The target is lactate dehydrogenase from Epilithonimonas, or possibly a single domain of that enzyme. The site spans two helices, a neighboring strand and the adjoining loops.

Target sequence: MKVIIYNISQDTKKSLALLNRKKHKITIITDPLKDNNMHFSDEKDAVICDETSISPSIVGKLNSFGVKYLILRSMKQLPLQLANSEYHGLKCSKIEIDDSGSEAFQMIKILDAWQAESMT

The starting design, a minibinder of 91 residues: SDELKYGAGFTNRELNEGLFNIVRFLLVAEAKRRPELRKAVAEVLRKAKEYLAKGPTHKEYLEFAKREIERAGIVVPELKEIIDGNLELEN

Modelled complex:
């Protein structure tokens, strides 16, 4: 899938390189998702960003870009198994951001599952 | 914006640090499921951190991690797949 990720640590980026290898086409933006940089999400399949960056306006624009999948990075300790839910027409999942190895592993596991699901 | 590619713009140290974080996460998770593995996991992680400080190449560190996990008798299929997959890219 074509994936764009906003505002992740250098340690998470290092772990993503090893976990992703050649599976997904990942673009990384060092800043949080904002109105002035969200155009980079155009024609992406999946967006990963901070939960605090999301609003109905932002989601509406992501839908207009053709984005289908959203992973929210959350400071809250939420269950990792929050079911795939519809969030204003996007498939959405949440992950906790406090452990770079765990964060990167969860991102790739969720993306792999969505890619496999879309192939069936 | 920056496209993420395997090994692009990363040093051996940076890749090895990323690998250590993944190995630690997956081995600690396995030790939580199987508490009898806690000492073996702790020993592997101690050796891996010590070897990291010696400044190995990324290939050397992958081979080290593979060997030490196998010697400890720890079986984590996802971790094996990650290590073997990255060794393929180094060869």
């Amino acid at each position: 899938m074509k994936v764009i990720i906003y505002n992740i640590s250098q340690d998470t980026k290092k772990s993503l390189a090893l976990l992703n290898r050649k599976k997904h086409k990942i673009t990384i933006i060092t800043d949080p998702l904002k109105d002035n940089n969200m155009h980079f999400s155009d024609e992406k399949d999946a967006v990963i960003c901070d939960e605090t960056s999301i609003s109905p306006s932002i989601v509406g624009k992501l839908n207009s870009f053709g984005v289908k999948y959203l992973i929210l990075r959350s400071m809250k300790q939420l269950p990792l198994q929050l079911a795939n839910s519809e969030y204003h027409g996007l498939k959405c999942s949440k992950i906790e951001i406090d452990d770079s190895g765990s964060e990167a592993f969860q991102m790739i596991k969720i993306l792999d599952a969505w890619q496999a699901e879309s192939m069936t | 914006s920056d496209e993420l590619k395997y090994g692009a713009g990363f040093t051996n140290r940076e890749l090895n640090e990323g690998l250590f974080n993944i190995v630690r996460f997956l081995l600690v998770a396995e030790a939580k499921r199987r508490p009898e593995l806690r000492k073996a996991v702790a020993e592997v992680l101690r050796k891996a951190k010590e070897y990291l400080a010696k400044g190995p190449t990324h290939k050397e560190y992958l081979e080290f991690a593979k060997r030490e996990i196998e010697r400890a008798g720890i079986v984590v299929p996802e971790l094996k797949e990650i290590i073997d997959g990255n060794l393929e890219l180094e060869n």

All structures and outcomes here are computed rather than measured, with each effect drawn from a comparison of predicted interfaces.

The binder's N-terminal loop runs along the target strand, making backbone hydrogen bonds to target Ile26 and Ile28. Its first and fourth helices lie against the target's Lys14 to Lys22 stretch and the helix bearing target Phe105. This design is the first lead, and a candidate's substitutions are carried forward only if it improves on the current lead.

Ile82Lys is predicted to make the binder looser than the current lead. In the fourth helix, Ile82 rests against target Leu19. Lysine keeps that contact but brings a positive charge close to target Arg21 and Lys23, so repulsion probably adds to the cost of giving up a nonpolar side chain.

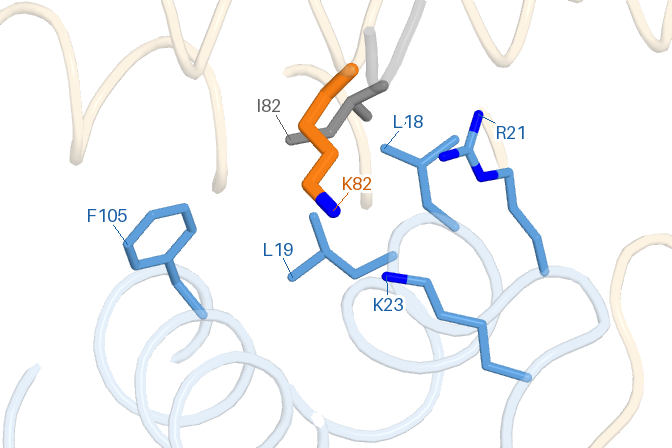
Ile82Lys is shown with the old side chain in gray, the new one in orange, and target Leu18, Leu19, Arg21, Lys23 and Phe105 in blue. Throughout, dashed lines are the polar contacts of just the one model drawn; some don't hold up in repeat predictions, and the text doesn't count them.

Variant Leu89Phe has a predicted affinity similar to that of the current lead. Either side chain, near the end of the fourth helix, lies against target Arg21 and Lys22. Binder Tyr6 gains a contact with target Arg21, but the candidate shows no clear net benefit.

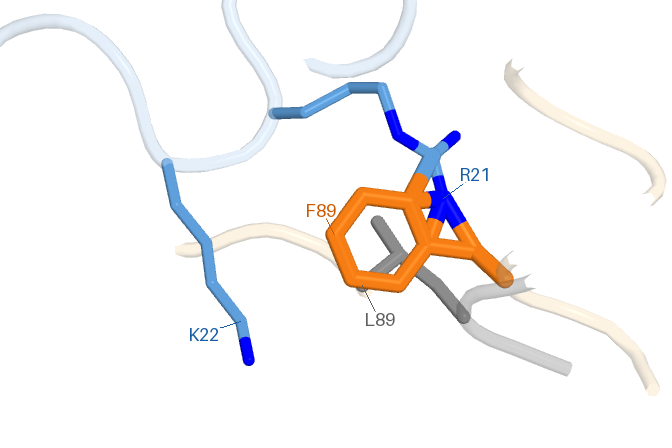
Leu89Phe is shown beside target Arg21 and Lys22.

With Ile22Tyr, affinity is expected to fall sharply. Ile22, in the first helix, nestles among target Ser15, Leu18 and Leu19. The tyrosine cannot be placed reliably, so its contacts are unknown, although a long, rigid ring may simply be too large for this space.

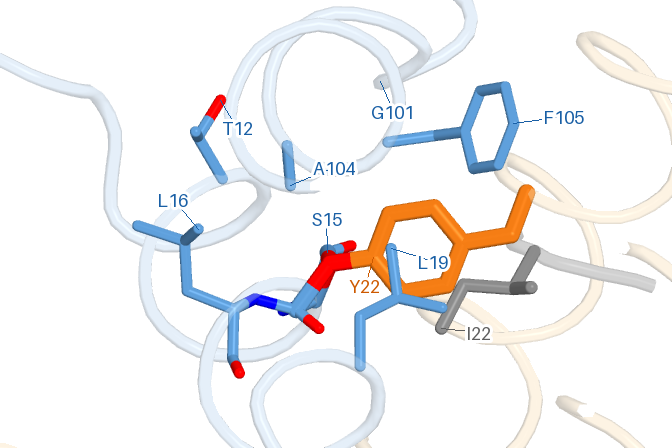
Ile22Tyr is shown among target residues including Ser15, Leu19 and Phe105.

Glu14Val/Leu15Val is predicted to loosen binding relative to the current lead. In the first helix, Glu14 lies against target Lys14, while Leu15 only grazes target Leu18. Neither valine has a well-defined modelled position. Valine's low helix propensity could contribute, but the effects of the two substitutions cannot be separated.

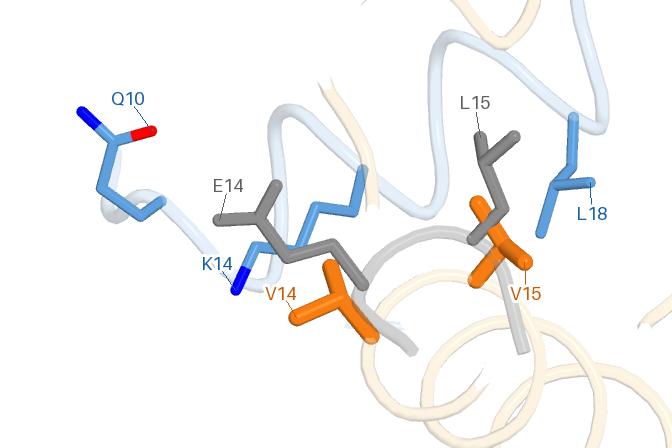
Glu14Val/Leu15Val is shown with target Gln10, Lys14 and Leu18.

Variant Phe25Asn has a lower computed affinity than the current lead. The ring of Phe25 extends from the first helix to cover target Gly101, Ser102 and Phe105. Asparagine instead forms a hydrogen bond to the backbone of target Ser100, and binder Ile22 loses contact with target Ser15. The polar bond apparently does not repay the lost packing.

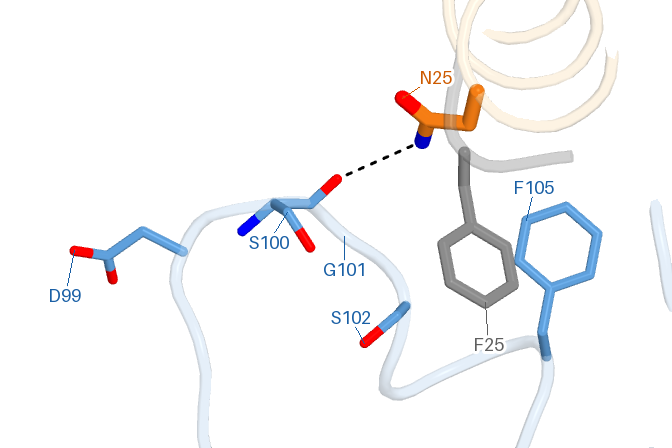
Phe25Asn is shown with target Ser100, Gly101, Ser102 and Phe105.

With Val41Ile/His58Phe, affinity is expected to increase, and this candidate becomes the current lead. Position 41, in the second helix, has no stable target contact before or after. In the third helix, His58 only brushes target Leu18, whereas phenylalanine packs against it. Binder Tyr6 also gains contact with target Arg21, and binder Ile82 with target Phe105, while binder Asn86 stops packing against target Leu18 and Arg21. Better burial of the target leucine is a plausible explanation, though neither substitution is tested alone.

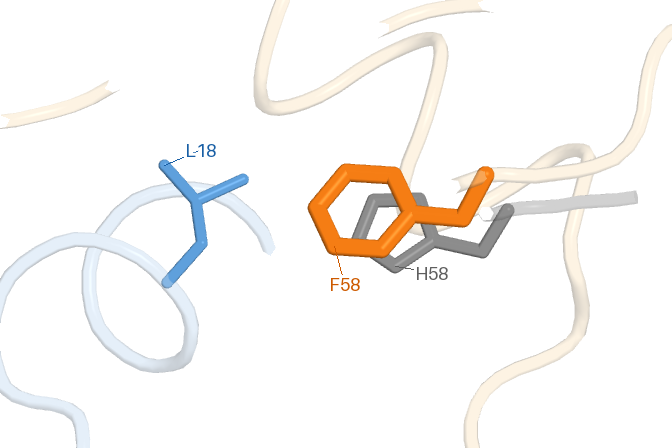
His58Phe is shown beside target Leu18.

Glu78Asp is predicted to make the binder tighter than the current lead, and it is carried forward. Both acids, in the fourth helix, touch target Phe105 and form a salt bridge with target Lys109. Elsewhere, binder Asn86 regains its packing against target Arg21. The shorter aspartate may let the helix settle more favorably while preserving the charge pair.

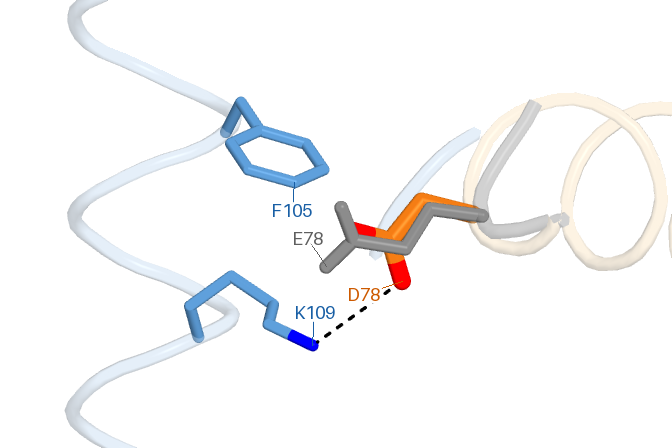
Glu78Asp is shown with target Phe105 and Lys109.

Variant Glu14Met/Gly85Ser has a much lower predicted affinity than the current lead. Methionine still touches target Lys14 but offers it no opposite charge. In the fourth helix, serine, like glycine, scarcely reaches target Arg21. That arginine gains a hydrogen bond from binder Asn86 and loses a salt bridge with binder Glu81. Poorer charge complementarity may matter, but the loss cannot be assigned to either substitution.

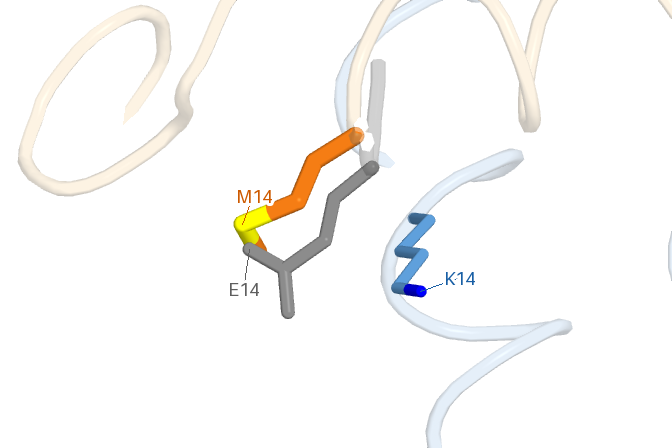
Glu14Met is shown beside target Lys14.

With Gly85Ala, modelled affinity rises, and the substitution joins the current lead. The added methyl group turns a glancing approach to target Arg21 into a packing contact. Alanine also favors a helix more than glycine or serine does, which may help. The salt bridge from binder Glu81 to target Arg21 disappears here too, so its loss alone is unlikely to explain the preceding result.

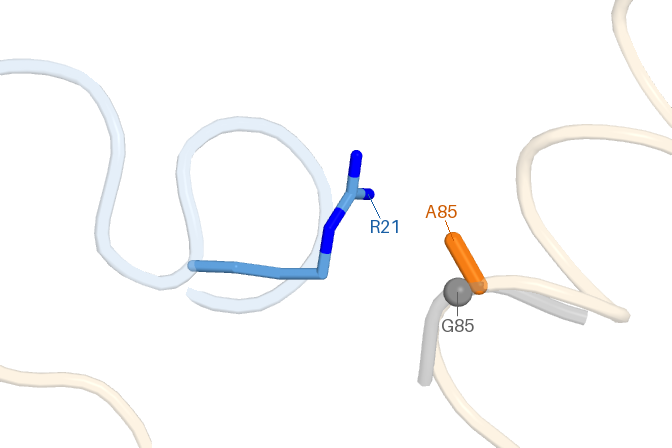
Gly85Ala is shown beside target Arg21.

Arg13Lys is predicted to make the binder much looser than the current lead. The substitution conserves a positive charge in the first helix, and neither residue holds a steady contact with the target. The contacts do not explain this result.

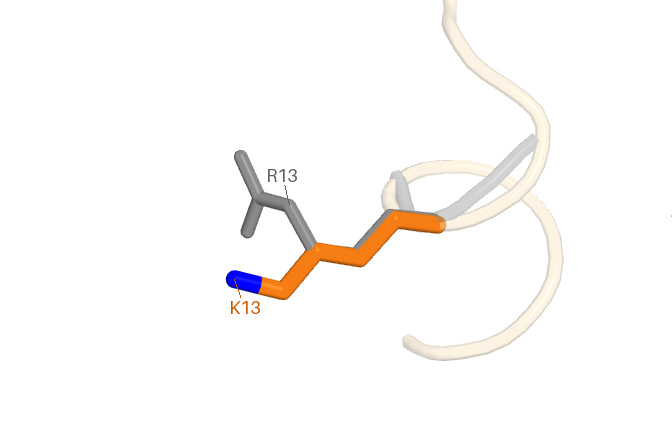
Arg13Lys is shown with no target residue near enough to draw.

Variant Tyr6Phe/Phe10Tyr has a far lower computed affinity than the current lead. Both positions lie in the N-terminal loop. Residue 6 shifts from target Leu18 and Arg21 to target Ala17 and Leu18. Residue 10, which covered target Lys13, Lys14 and Ala17, retains only the alanine, and binder Leu4 loses target Ile28. Moving a hydroxyl between the rings seems to reseat the loop, though this candidate cannot show which change matters.

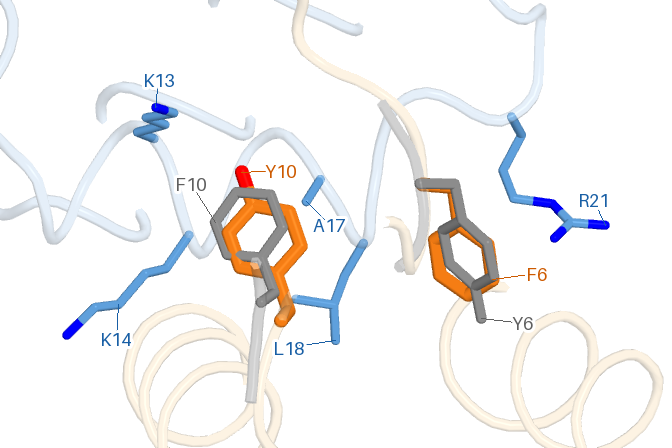
Tyr6Phe/Phe10Tyr is shown with target Lys13, Lys14, Ala17, Leu18 and Arg21.

With Leu26Ala, affinity is expected to drop steeply. Leu26 reaches from the first helix to target Phe105, and alanine makes no lasting contact in its place. Further along the helix, binder Gly18 loses its backbone hydrogen bond to target Ser15, and binder Leu15 replaces binder Leu19 against target Leu18. Removing this hydrophobic support probably shifts the helix.

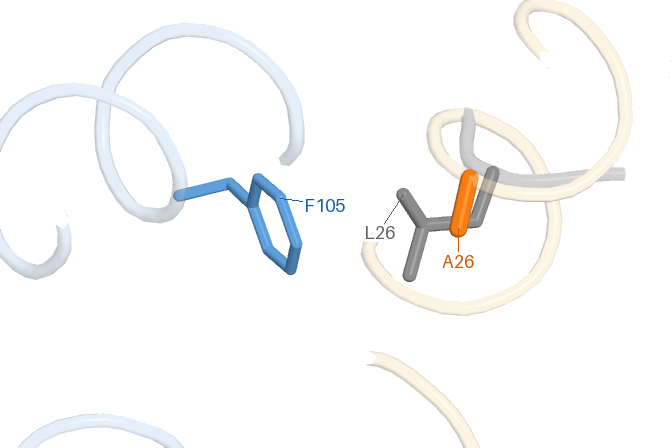
Leu26Ala is shown beside target Phe105.

Phe25Tyr is predicted to leave the binder neither tighter nor looser, so the current lead keeps phenylalanine. Tyrosine covers the same target residues, Gly101, Ser102 and Phe105. The aromatic ring appears to do the work, and the hydroxyl is merely tolerated.

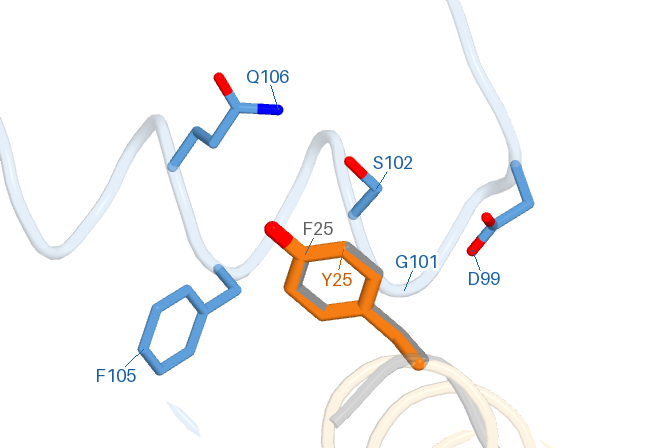
Phe25Tyr is shown with target Asp99, Gly101, Ser102, Phe105 and Gln106.

Variant Ile82Ser has a much lower predicted affinity than the current lead. Ile82 now bridges target Leu19 and Phe105, one from each helix of the site, whereas the placement of serine is uncertain. Together with the lysine result, this suggests that the position needs a substantial hydrophobic side chain.

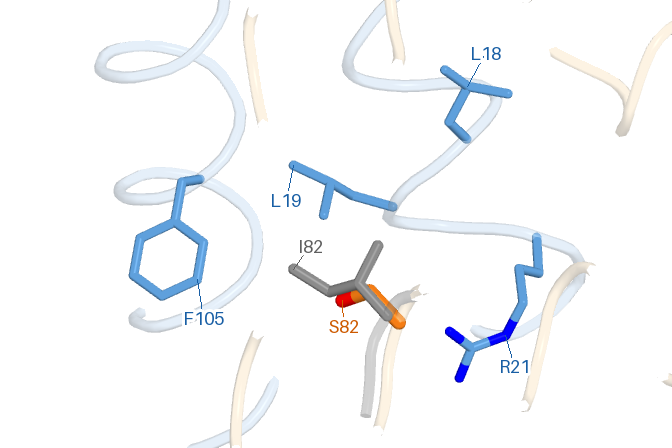
Ile82Ser is shown with target Leu18, Leu19, Arg21 and Phe105.

With Phe25Leu, computed affinity decreases greatly. Leucine retains target Ser102 and Phe105 but misses target Gly101, and binder Tyr6 loses its hold on target Leu18 and Arg21. Binder Glu17 moves away from the like charge of target Asp11, evidently without compensating. Since tyrosine is tolerated here while asparagine and leucine are not, a flat aromatic face seems to matter more than hydrophobicity alone.

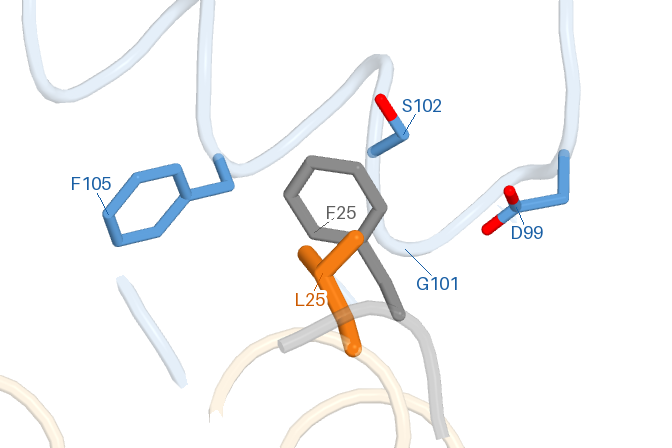
Phe25Leu is shown with target Asp99, Gly101, Ser102 and Phe105.

Leu37Lys/Val75Ile is predicted to bind about as tightly as the current lead and is not retained. Position 37 lies in the second helix and position 75 in a loop. Neither engages the target consistently before or after substitution, which fits the neutral outcome.

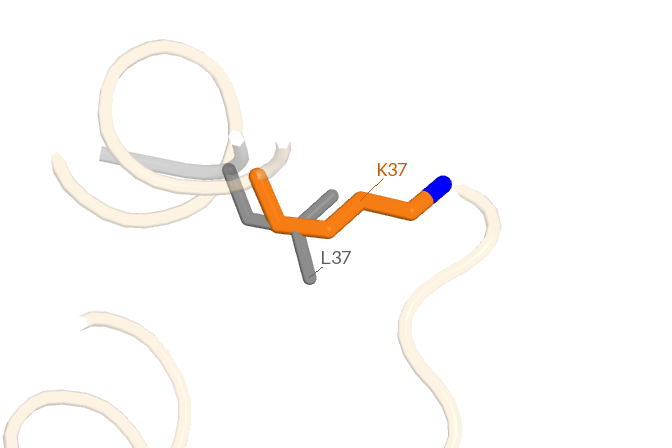
Leu37Lys is shown with no target residue near enough to draw.

Variant Tyr6Phe has a far lower modelled affinity than the current lead. Without its hydroxyl, the ring again keeps target Leu18 but exchanges target Arg21 for Ala17. Binder Ser1 and Leu4 lose their contacts with target Ile29 and Ile28, respectively. This substitution is thus damaging even without Phe10Tyr, perhaps because tyrosine helps position the loop along the target strand.

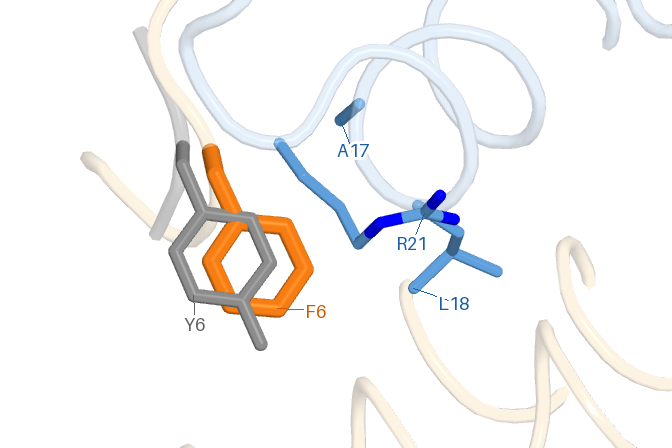
Tyr6Phe is shown with target Ala17, Leu18 and Arg21.

With Gly18Gln, affinity is expected to fall far below that of the current lead. Gly18, in the first helix, makes a backbone hydrogen bond to target Ser15. Glutamine touches target Asp11, Lys14 and Ser15 and hydrogen bonds to target Ser15 and Ser100. Binder Glu14 also gains a salt bridge to target Lys14, and binder Leu15 a contact with target Leu18. However, binder Tyr6 loses target Leu18 and Arg21, and binder Phe10 loses target Lys13. Bulk at this close approach seems to gain local contacts at the expense of the loop.

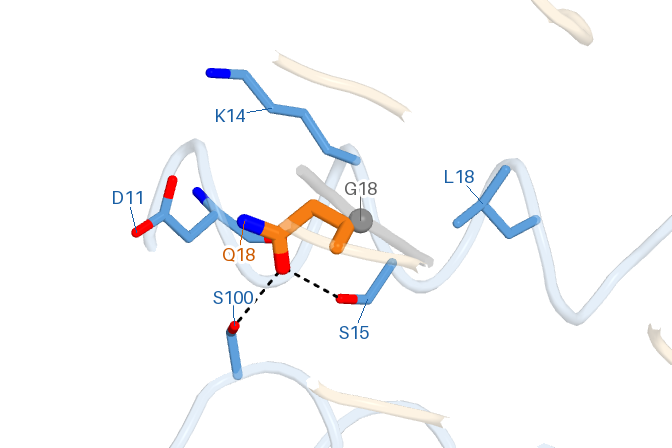
Gly18Gln is shown with target Asp11, Lys14, Ser15, Leu18 and Ser100.

The best design overall carries Val41Ile/His58Phe/Glu78Asp/Gly85Ala. Its interface is modelled with confidence, and it is predicted to bind far better than the starting design.

Final sequence: SDELKYGAGFTNRELNEGLFNIVRFLLVAEAKRRPELRKAIAEVLRKAKEYLAKGPTFKEYLEFAKREIERAGIVVPDLKEIIDANLELEN

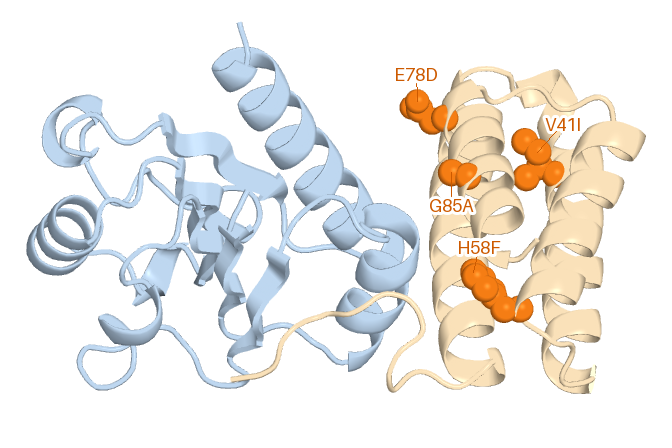
The final complex is shown with the target in pale blue, the binder in pale orange and the side chains that differ from the start as orange spheres.

The predictions favor a binder that covers target Leu18, Leu19 and Phe105 with closely fitted nonpolar side chains. On the binder, this means isoleucine at 22 and 82, leucine at 26 and an aromatic ring at 25, with Phe58 favored in combination with Ile41. Small residues suit the close approaches: glycine at 18 beside target Ser15, and alanine at 85 against target Arg21. Aspartate is preferred to glutamate at 78 as the partner of target Lys109. In the binder's loop, Asp2 and Leu4 pair with the target strand, while Phe10 and Tyr6, with its hydroxyl intact, cover the adjacent target surface.

The predictions disfavor shrinking the hydrophobic side chains at binder positions 25, 26 and 82, adding bulk at 18 or 22, and placing a positive charge at 82 near target Arg21 and Lys23. They also favor keeping binder Arg13, for reasons the contacts do not reveal, and more tentatively Glu14, which is changed only alongside other residues. New hydrogen bonds appear to be a poor trade when they cost existing aromatic packing.